Reshaping a minibinder against ferrous iron transport protein A

The target is bacterial ferrous iron transport protein A: MPPLRLRATPGATMDTQPDSMGAEQARSEGRAIPLTQLPSGAQARVVRVVHDADGHWRKLSALGIVPGTMLQLVQRFPTYALRTGLAMVAIDKQLAALIEVEPL

The starting design is a 91-residue minibinder: DVKRKFERLIRKFVREYPDFNEETARAMIRFINRSNDPALDRILERAAKRLIDAGDDNDEDIIREFIANIWDFIMQHSPDFFEYYFSRRQQ

Here is the predicted structure of the unmutated complex.
């Protein structure tokens, strides 16, 4: 096999996420990032789940992904795999984008 | 034979791409080696053809698509496979 040439997976663009001036009151937003910006292997606490208009957030609730949940992002490829305790759940990037986390 | 080639490919990819988890890669290799499902064989053959047609250039996208297709196959046909595999490793 020829050597693989890897490309970095594009994360959420930093230009589309406003960096809050969170020093004043950014308890949740100054430290919270979308799960899609969390590095693979990192641990985080769920701060918020965005309630999208199509209601996809309900699947996350059914999987136990709610504010306060501790999780590890096992991998971002081929899908986001999250470890919550002993369980591992796989979600696509659209669902992952609804999850805002505080890196630990 | 095709399975061994893709085992080596998956192992090489996981070493070079940190967003893909090593334990997931091992689980996928085990699934590929144990499966007799012709649908899996078709995925392997399609990926092999794409690699041949592309030659030595720009095979990363083909490999990423291959791994994603195997992941989707496993999740569709044996949805508990990864959780079972990871549970045994917690012992």
């Amino acid at each position: 096999m020829p050597p693989l040439r890897l490309r970095a997976t594009p994360g959420a663009t930093m230009d589309t996420q406003p960096d809050s001036m969170g020093a004043e009151q950014a308890r949740s937003e100054g430290r919270a990032i979308p799960l899609t910006q969390l590095p693979s292997g990192a641990q985080a606490r769920v701060v918020r789940v965005v309630h999208d208009a199509d209601g996809h957030w309900r699947k996350l609730s059914a999987l136990g992904i709610v504010p306060g949940t501790m999780l590890q992002l096992v991998q971002r490829f081929p899908t986001y795999a999250l470890r919550t305790g002993l369980a591992m759940v796989a979600i696509d990037k659209q669902l992952a984008a609804l999850i805002e986390v505080e890196p630990l | 034979d095709v399975k061994r080639k893709f085992e080596r490919l998956i192992r090489k990819f996981v070493r070079e791409y940190p967003d893909f988890n090593e334990e997931t890669a091992r689980a996928m290799i085990r699934f590929i080696n144990r499966s007799n499902d012709p649908a899996l064989d078709r995925i392997l053959e399609r990926a092999a053809k794409r690699l041949i047609d592309a030659g030595d250039d720009n095979d990363e996208d083909i490999i990423r698509e291959f791994i994603a297709n195997i992941w989707d196959f496993i999740m569709q046909h044996s949805p508990d496979f990864f959780e079972y595999y990871f549970s045994r490793r917690q012992q």

Every structure and every effect on binding described here comes from computation rather than experiment.

The first mutant is Y17W+D19T+E60I+R64L. In a binder loop, Asp19 hydrogen-bonds to target Ser40, forms a salt bridge with target Arg76 and pairs backbones with target Arg76 and Phe77. Binder Tyr17 and Arg64 lean on that phenylalanine, while binder Glu60 has no regular partner. Computed binding drops sharply, and the binder can no longer be placed reliably. Losing the aspartate's charge is a plausible cause, though the other substitutions may contribute.

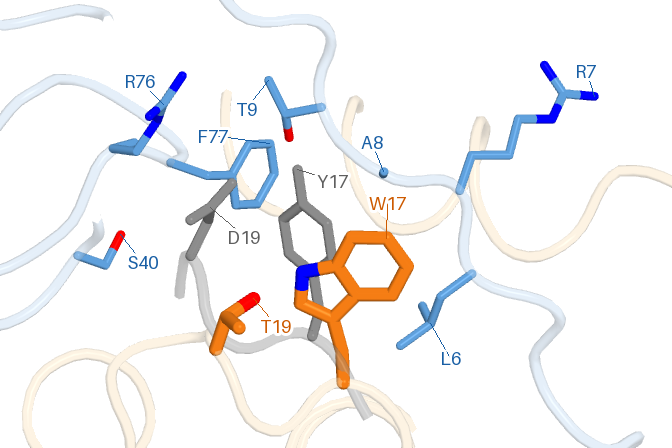
D19T and Y17W near target Ser40, Arg76 and Phe77, with old side chains gray, new ones orange and target residues blue. These views use one predicted model apiece and draw its polar contacts as dashes; a bond that most other predictions lack is treated as absent in the text.

R89P replaces an arginine in the binder's C-terminal tail that makes no lasting target contact. This mutant is a better predicted binder and becomes the baseline for further changes. The binder shifts, and its Pro89 only grazes target Leu86. That hardly explains the gain, although proline may stiffen the tail.

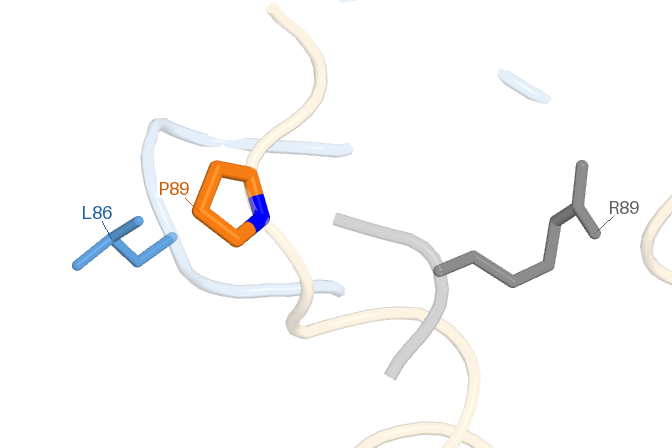
R89P beside target Leu86.

Next comes K12R+N21S+R64K+A68T. Binder Asn21 rests against target Val74 and Gln75. In the binder's fourth helix, Arg64 touches target Phe77 and Ala68 brushes target Phe77 and Pro78; binder Lys12 is unengaged. Computed binding goes up, and all four substitutions are kept. Ser21 stays against Val74 and hydrogen-bonds to Gln75, whose amide suits a small hydroxyl. As the binder resettles, its Glu23 forms a salt bridge with target Arg83, its Ile67 reaches Pro78, and its Trp71 hydrogen-bonds to target Thr79. These additions probably help, but no single substitution can be credited.

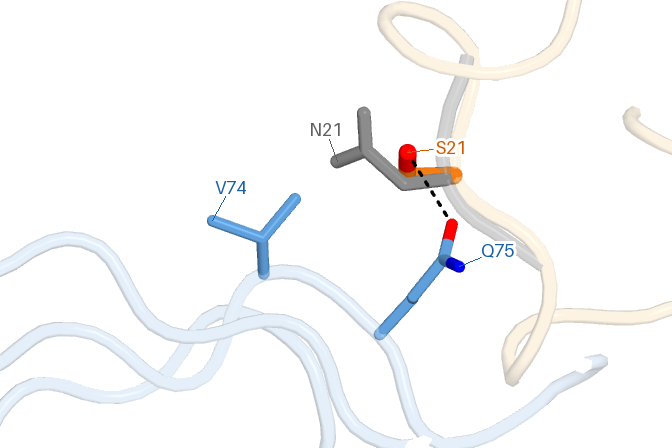
N21S with target Val74 and Gln75.

D19E+F20K lengthens the aspartate that holds target Ser40 and Arg76, and replaces binder Phe20, which lies against target Phe77 and Pro78. The pair is expected to hurt badly, and no dependable complex emerges. Glutamate may overshoot its partners, and a charged lysine seems ill suited to a nonpolar patch.

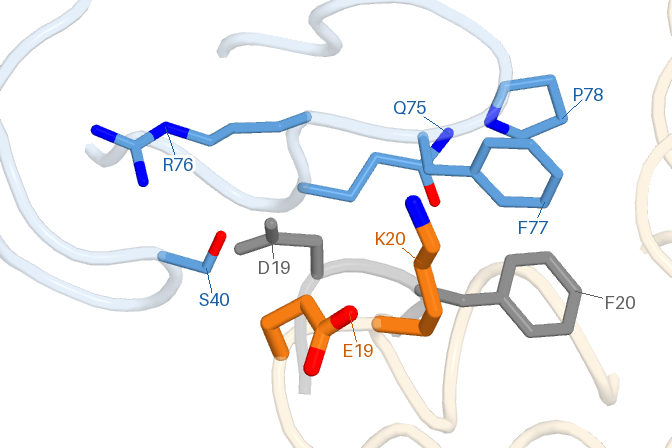
D19E+F20K among target Ser40, Arg76, Phe77 and Pro78.

P18W+F20Y+E23M+W71F alters binder Phe20 along with Pro18, which skims target Ser40, Glu23, the partner of target Arg83, and Trp71, which meets target Pro78 and Thr79. The result is a much poorer predicted binder with no settled position. Methionine cannot form the salt bridge, and phenylalanine lacks tryptophan's hydrogen-bond donor, so several losses may add up.

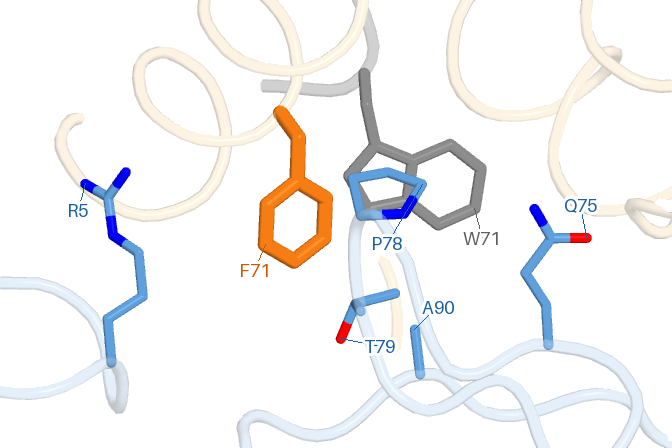
W71F near target Pro78, Thr79 and Ala90.

In F13I+T24A+K64E+F86L, the binder residues replaced are Phe13 and Lys64, both on target Phe77, Thr24, hydrogen-bonded to target Gln75, and Phe86, on target Met88. Computed binding goes far down, leaving the binder's placement uncertain. Removing two rings and a hydroxyl while reversing a charge probably disturbs too much at once.

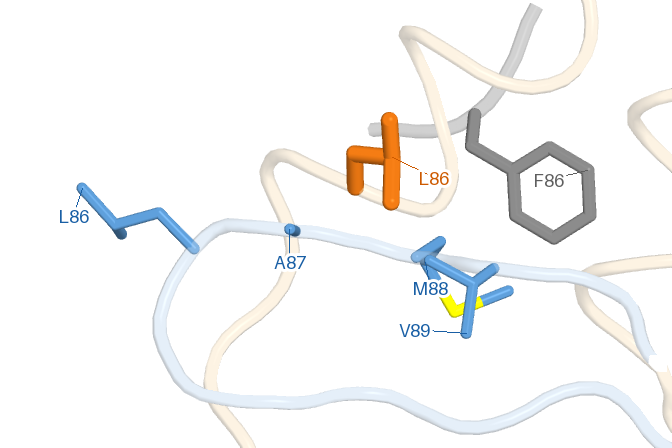
F86L beside target Ala87, Met88 and Val89.

F20Y+D72Q adds a hydroxyl to the ring facing target Phe77 and Pro78, and neutralizes binder Asp72, which has no consistent contact. This is a poorer predicted binder. Tyr20 keeps both neighbors, but binder Trp71 now touches target Thr79 without hydrogen-bonding to it. The hydroxyl may nudge the fit, though D72Q could also be responsible.

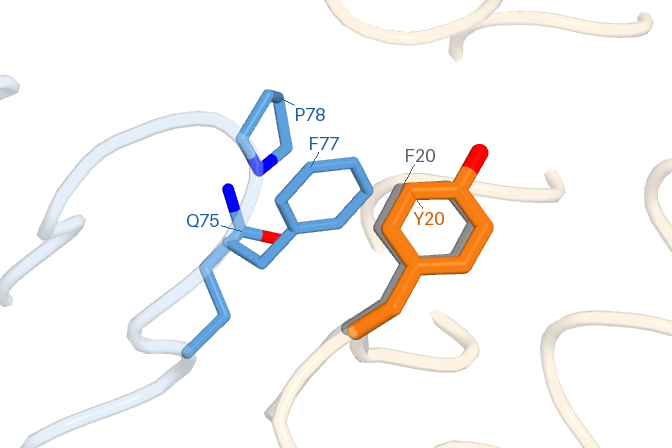
F20Y with target Gln75, Phe77 and Pro78.

F20K+F82Y changes binder Phe20 together with Phe82, which reaches from the fifth helix to target Met88, Val89 and Ala90. Computed binding falls steeply. There is no trustworthy arrangement to inspect, as with the earlier F20K mutant, which casts suspicion on lysine without isolating it.

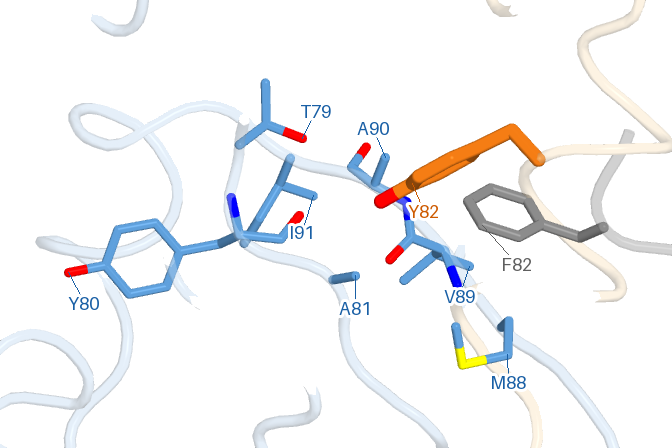
F82Y near target Met88, Val89 and Ala90.

F82V alone replaces the ring lying across that same target strand. The substitution is expected to hurt. Val82 makes no stable contact, presumably because it is too short, and the shifted binder loses its hydrogen bond to target Thr79.

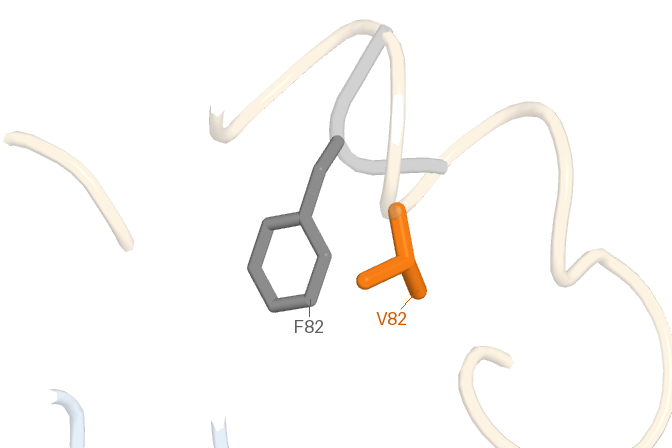
F82V, with no target residue close enough to be drawn.

F20L exchanges the ring on target Phe77 and Pro78 for a branched aliphatic side chain. Computed binding goes down. Leu20 retains Phe77 but loses Pro78, and binder Phe82 slips off target Met88 and Ala90. Hydrophobicity alone seems insufficient at position 20, where a broad ring can span both partners.

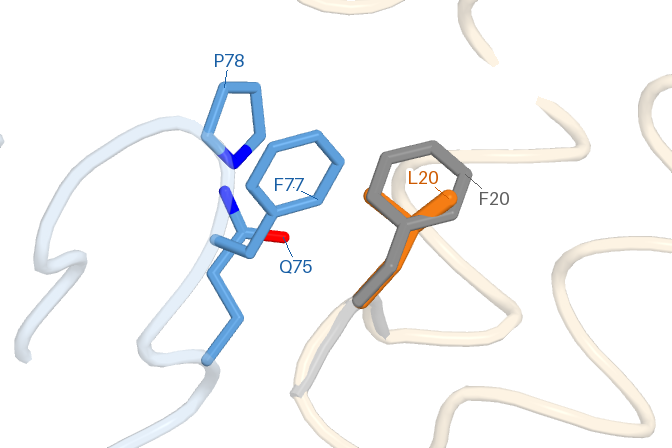
F20L facing target Gln75, Phe77 and Pro78.

F20P+D72L replaces the same ring and the binder's unengaged Asp72. It yields a far poorer predicted binder. Pro20 touches only target Phe77, binder Tyr17 leaves that residue, and binder Asp19 loses its backbone pairing with the target. Proline, which restricts the backbone and lacks an amide hydrogen, probably distorts this loop.

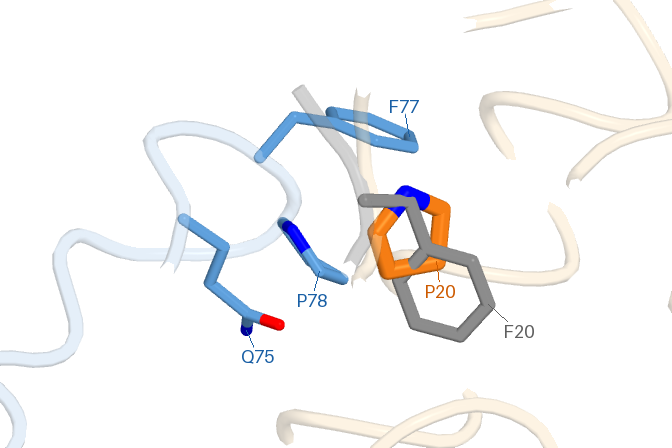
F20P beside target Gln75, Phe77 and Pro78.

A27F+S87K changes two binder residues without persistent target contacts, Ala27 in the second helix and Ser87 in the tail. Computed binding rises greatly, and both substitutions join the baseline. Phe27 remains unengaged, but Lys87 lies against target Ala87 and forms backbone hydrogen bonds with target Met88 and Ala90. In the repositioned binder, Ser21 engages target Gln75 more fully and Glu23 reaches Met88, although Phe82 largely lets go and the hydrogen bond to target Thr79 disappears. Pairing the tail with the target strand probably outweighs those losses, but neither substitution is tested alone.

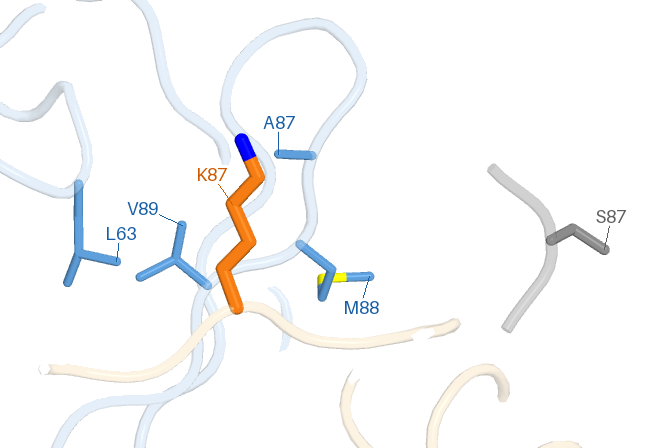
S87K with target Leu63, Ala87, Met88 and Val89.

W71N+P89G replaces binder Trp71, now against target Pro78, Thr79 and Ala90, and binder Pro89, now nestled among target Lys59, Leu63, Ile91 and Leu95. The combination is expected to hurt severely. Asn71 retains only Pro78, while Gly89 gives up that pocket and gains a backbone hydrogen bond to Ala90. The bond apparently cannot repay so much lost nonpolar contact.

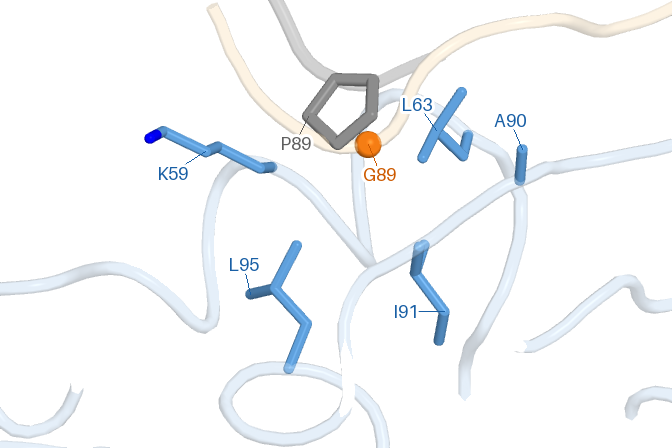
P89G among target Lys59, Leu63, Ala90, Ile91 and Leu95.

F20Y+S21D+F82I+F86Y revisits binder Phe20 along with Ser21, bonded to target Gln75, Phe82, grazing target Ala90, and Phe86, resting on target Met88 and Ala90. This mutant is a much poorer predicted binder. Both tyrosines keep their partners, but Asp21 loses serine's side-chain hydrogen bond and Ile82 is disengaged. Binder Glu23 also leaves Met88, and binder Trp71 leaves Ala90. Added polarity near nonpolar surfaces may compound these losses.

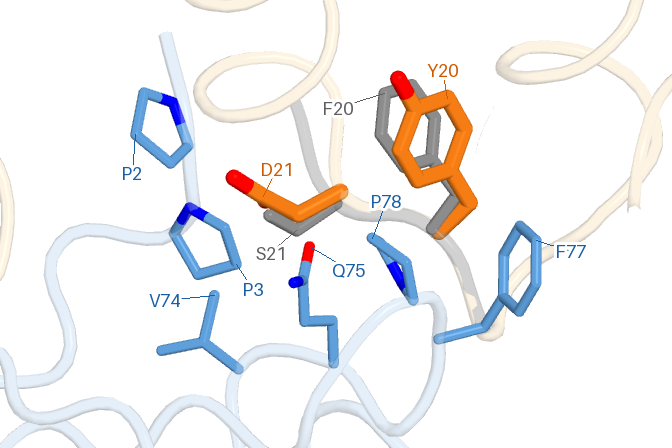
S21D and F20Y near target Val74, Gln75, Phe77 and Pro78.

D19P removes the binder carboxylate that links target Ser40 and Arg76. Computed binding plunges. Pro19 preserves the backbone pairing but loses the side-chain hydrogen bond and salt bridge, and binder Phe13 comes off target Phe77. Backbone pairing alone therefore seems inadequate, although proline's rigidity may also matter.

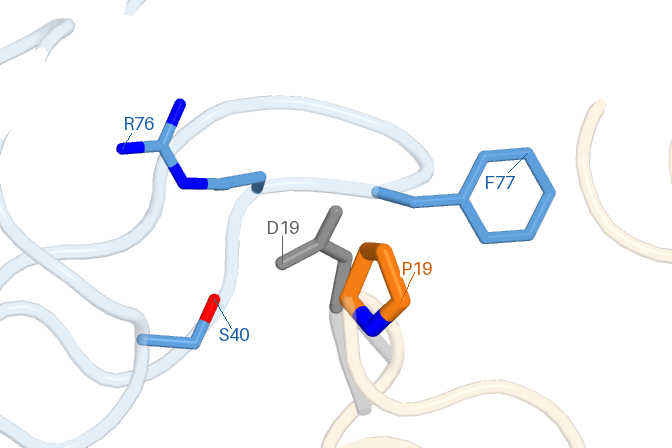
D19P with target Ser40, Arg76 and Phe77.

Q90P replaces a binder tail glutamine that only just reaches target Lys59. Computed binding is essentially unchanged, so the baseline stands. Pro90 settles against target Lys59 and Ala62, but the extra contact brings no evident benefit.

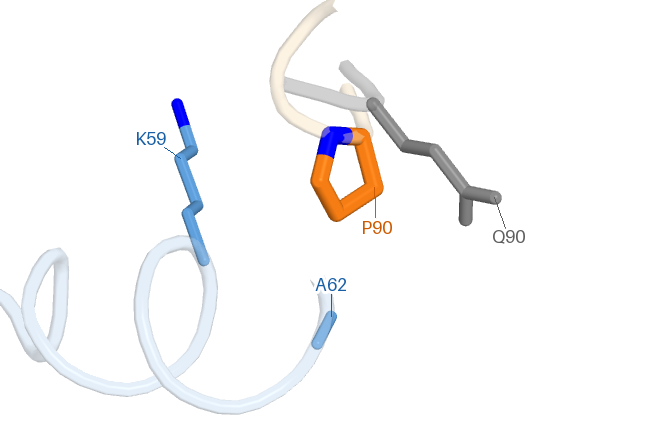
Q90P beside target Lys59 and Ala62.

P89I+Q90H changes that glutamine and the binder proline seated among target Lys59, Leu63, Ile91 and Leu95. Together the substitutions make a poorer predicted binder. Ile89 gains target Leu60 but loses Ile91, while His90 makes a backbone hydrogen bond to Lys59. Proline's compact ring may fit better, though the histidine's effect cannot be separated.

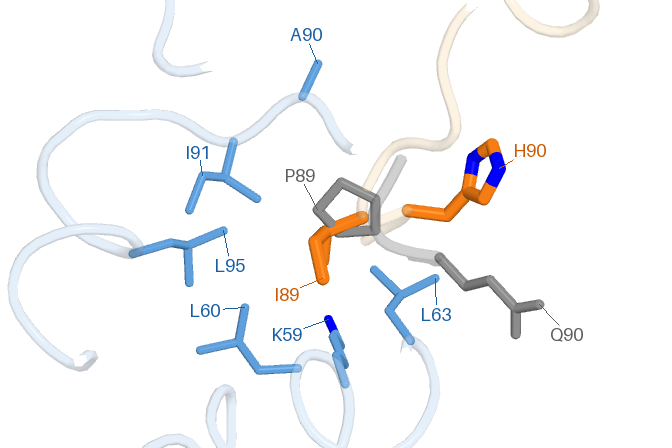
P89I+Q90H among target Lys59, Leu60, Leu63, Ile91 and Leu95.

The best design overall carries K12R+N21S+A27F+R64K+A68T+S87K+R89P and is a far better predicted binder than the start, with a confidently modelled interface: DVKRKFERLIRRFVREYPDFSEETARFMIRFINRSNDPALDRILERAAKRLIDAGDDNDEDIIKEFITNIWDFIMQHSPDFFEYYFKRPQQ

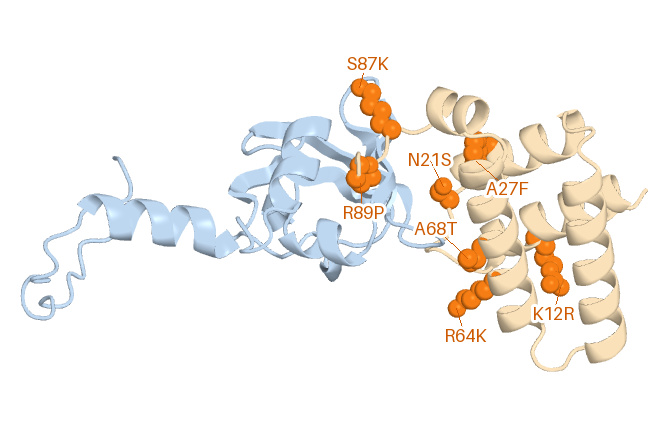
The final complex, with the target pale blue, the binder pale orange and the side chains that differ from the start as orange spheres.

Around the target's Arg76 to Thr79 loop, the predictions favor a mix of polar anchoring and nonpolar cover. The binder does best with aspartate at 19 for target Ser40 and Arg76, and phenylalanine at 20 for target Phe77 and Pro78, surrounded by binder Phe13, Lys64, Ile67 and a bulky Trp71. Small hydroxyl side chains at binder positions 21 and 24 suit target Gln75, and an acid at 23 complements target Arg83.

Along the target's Ala87 to Ile91 strand, the predictions favor a binder tail that pairs backbones through Lys87, lays Phe86 on target Met88 and Ala90, and tucks Pro89 among target Lys59, Leu63, Ile91 and Leu95. They argue against proline at binder position 19 and leucine at 20. With less certainty, because those substitutions come in combinations, they also discourage charge, a hydroxyl or proline at 20, an acid at 21, and smaller side chains at 71 and 89.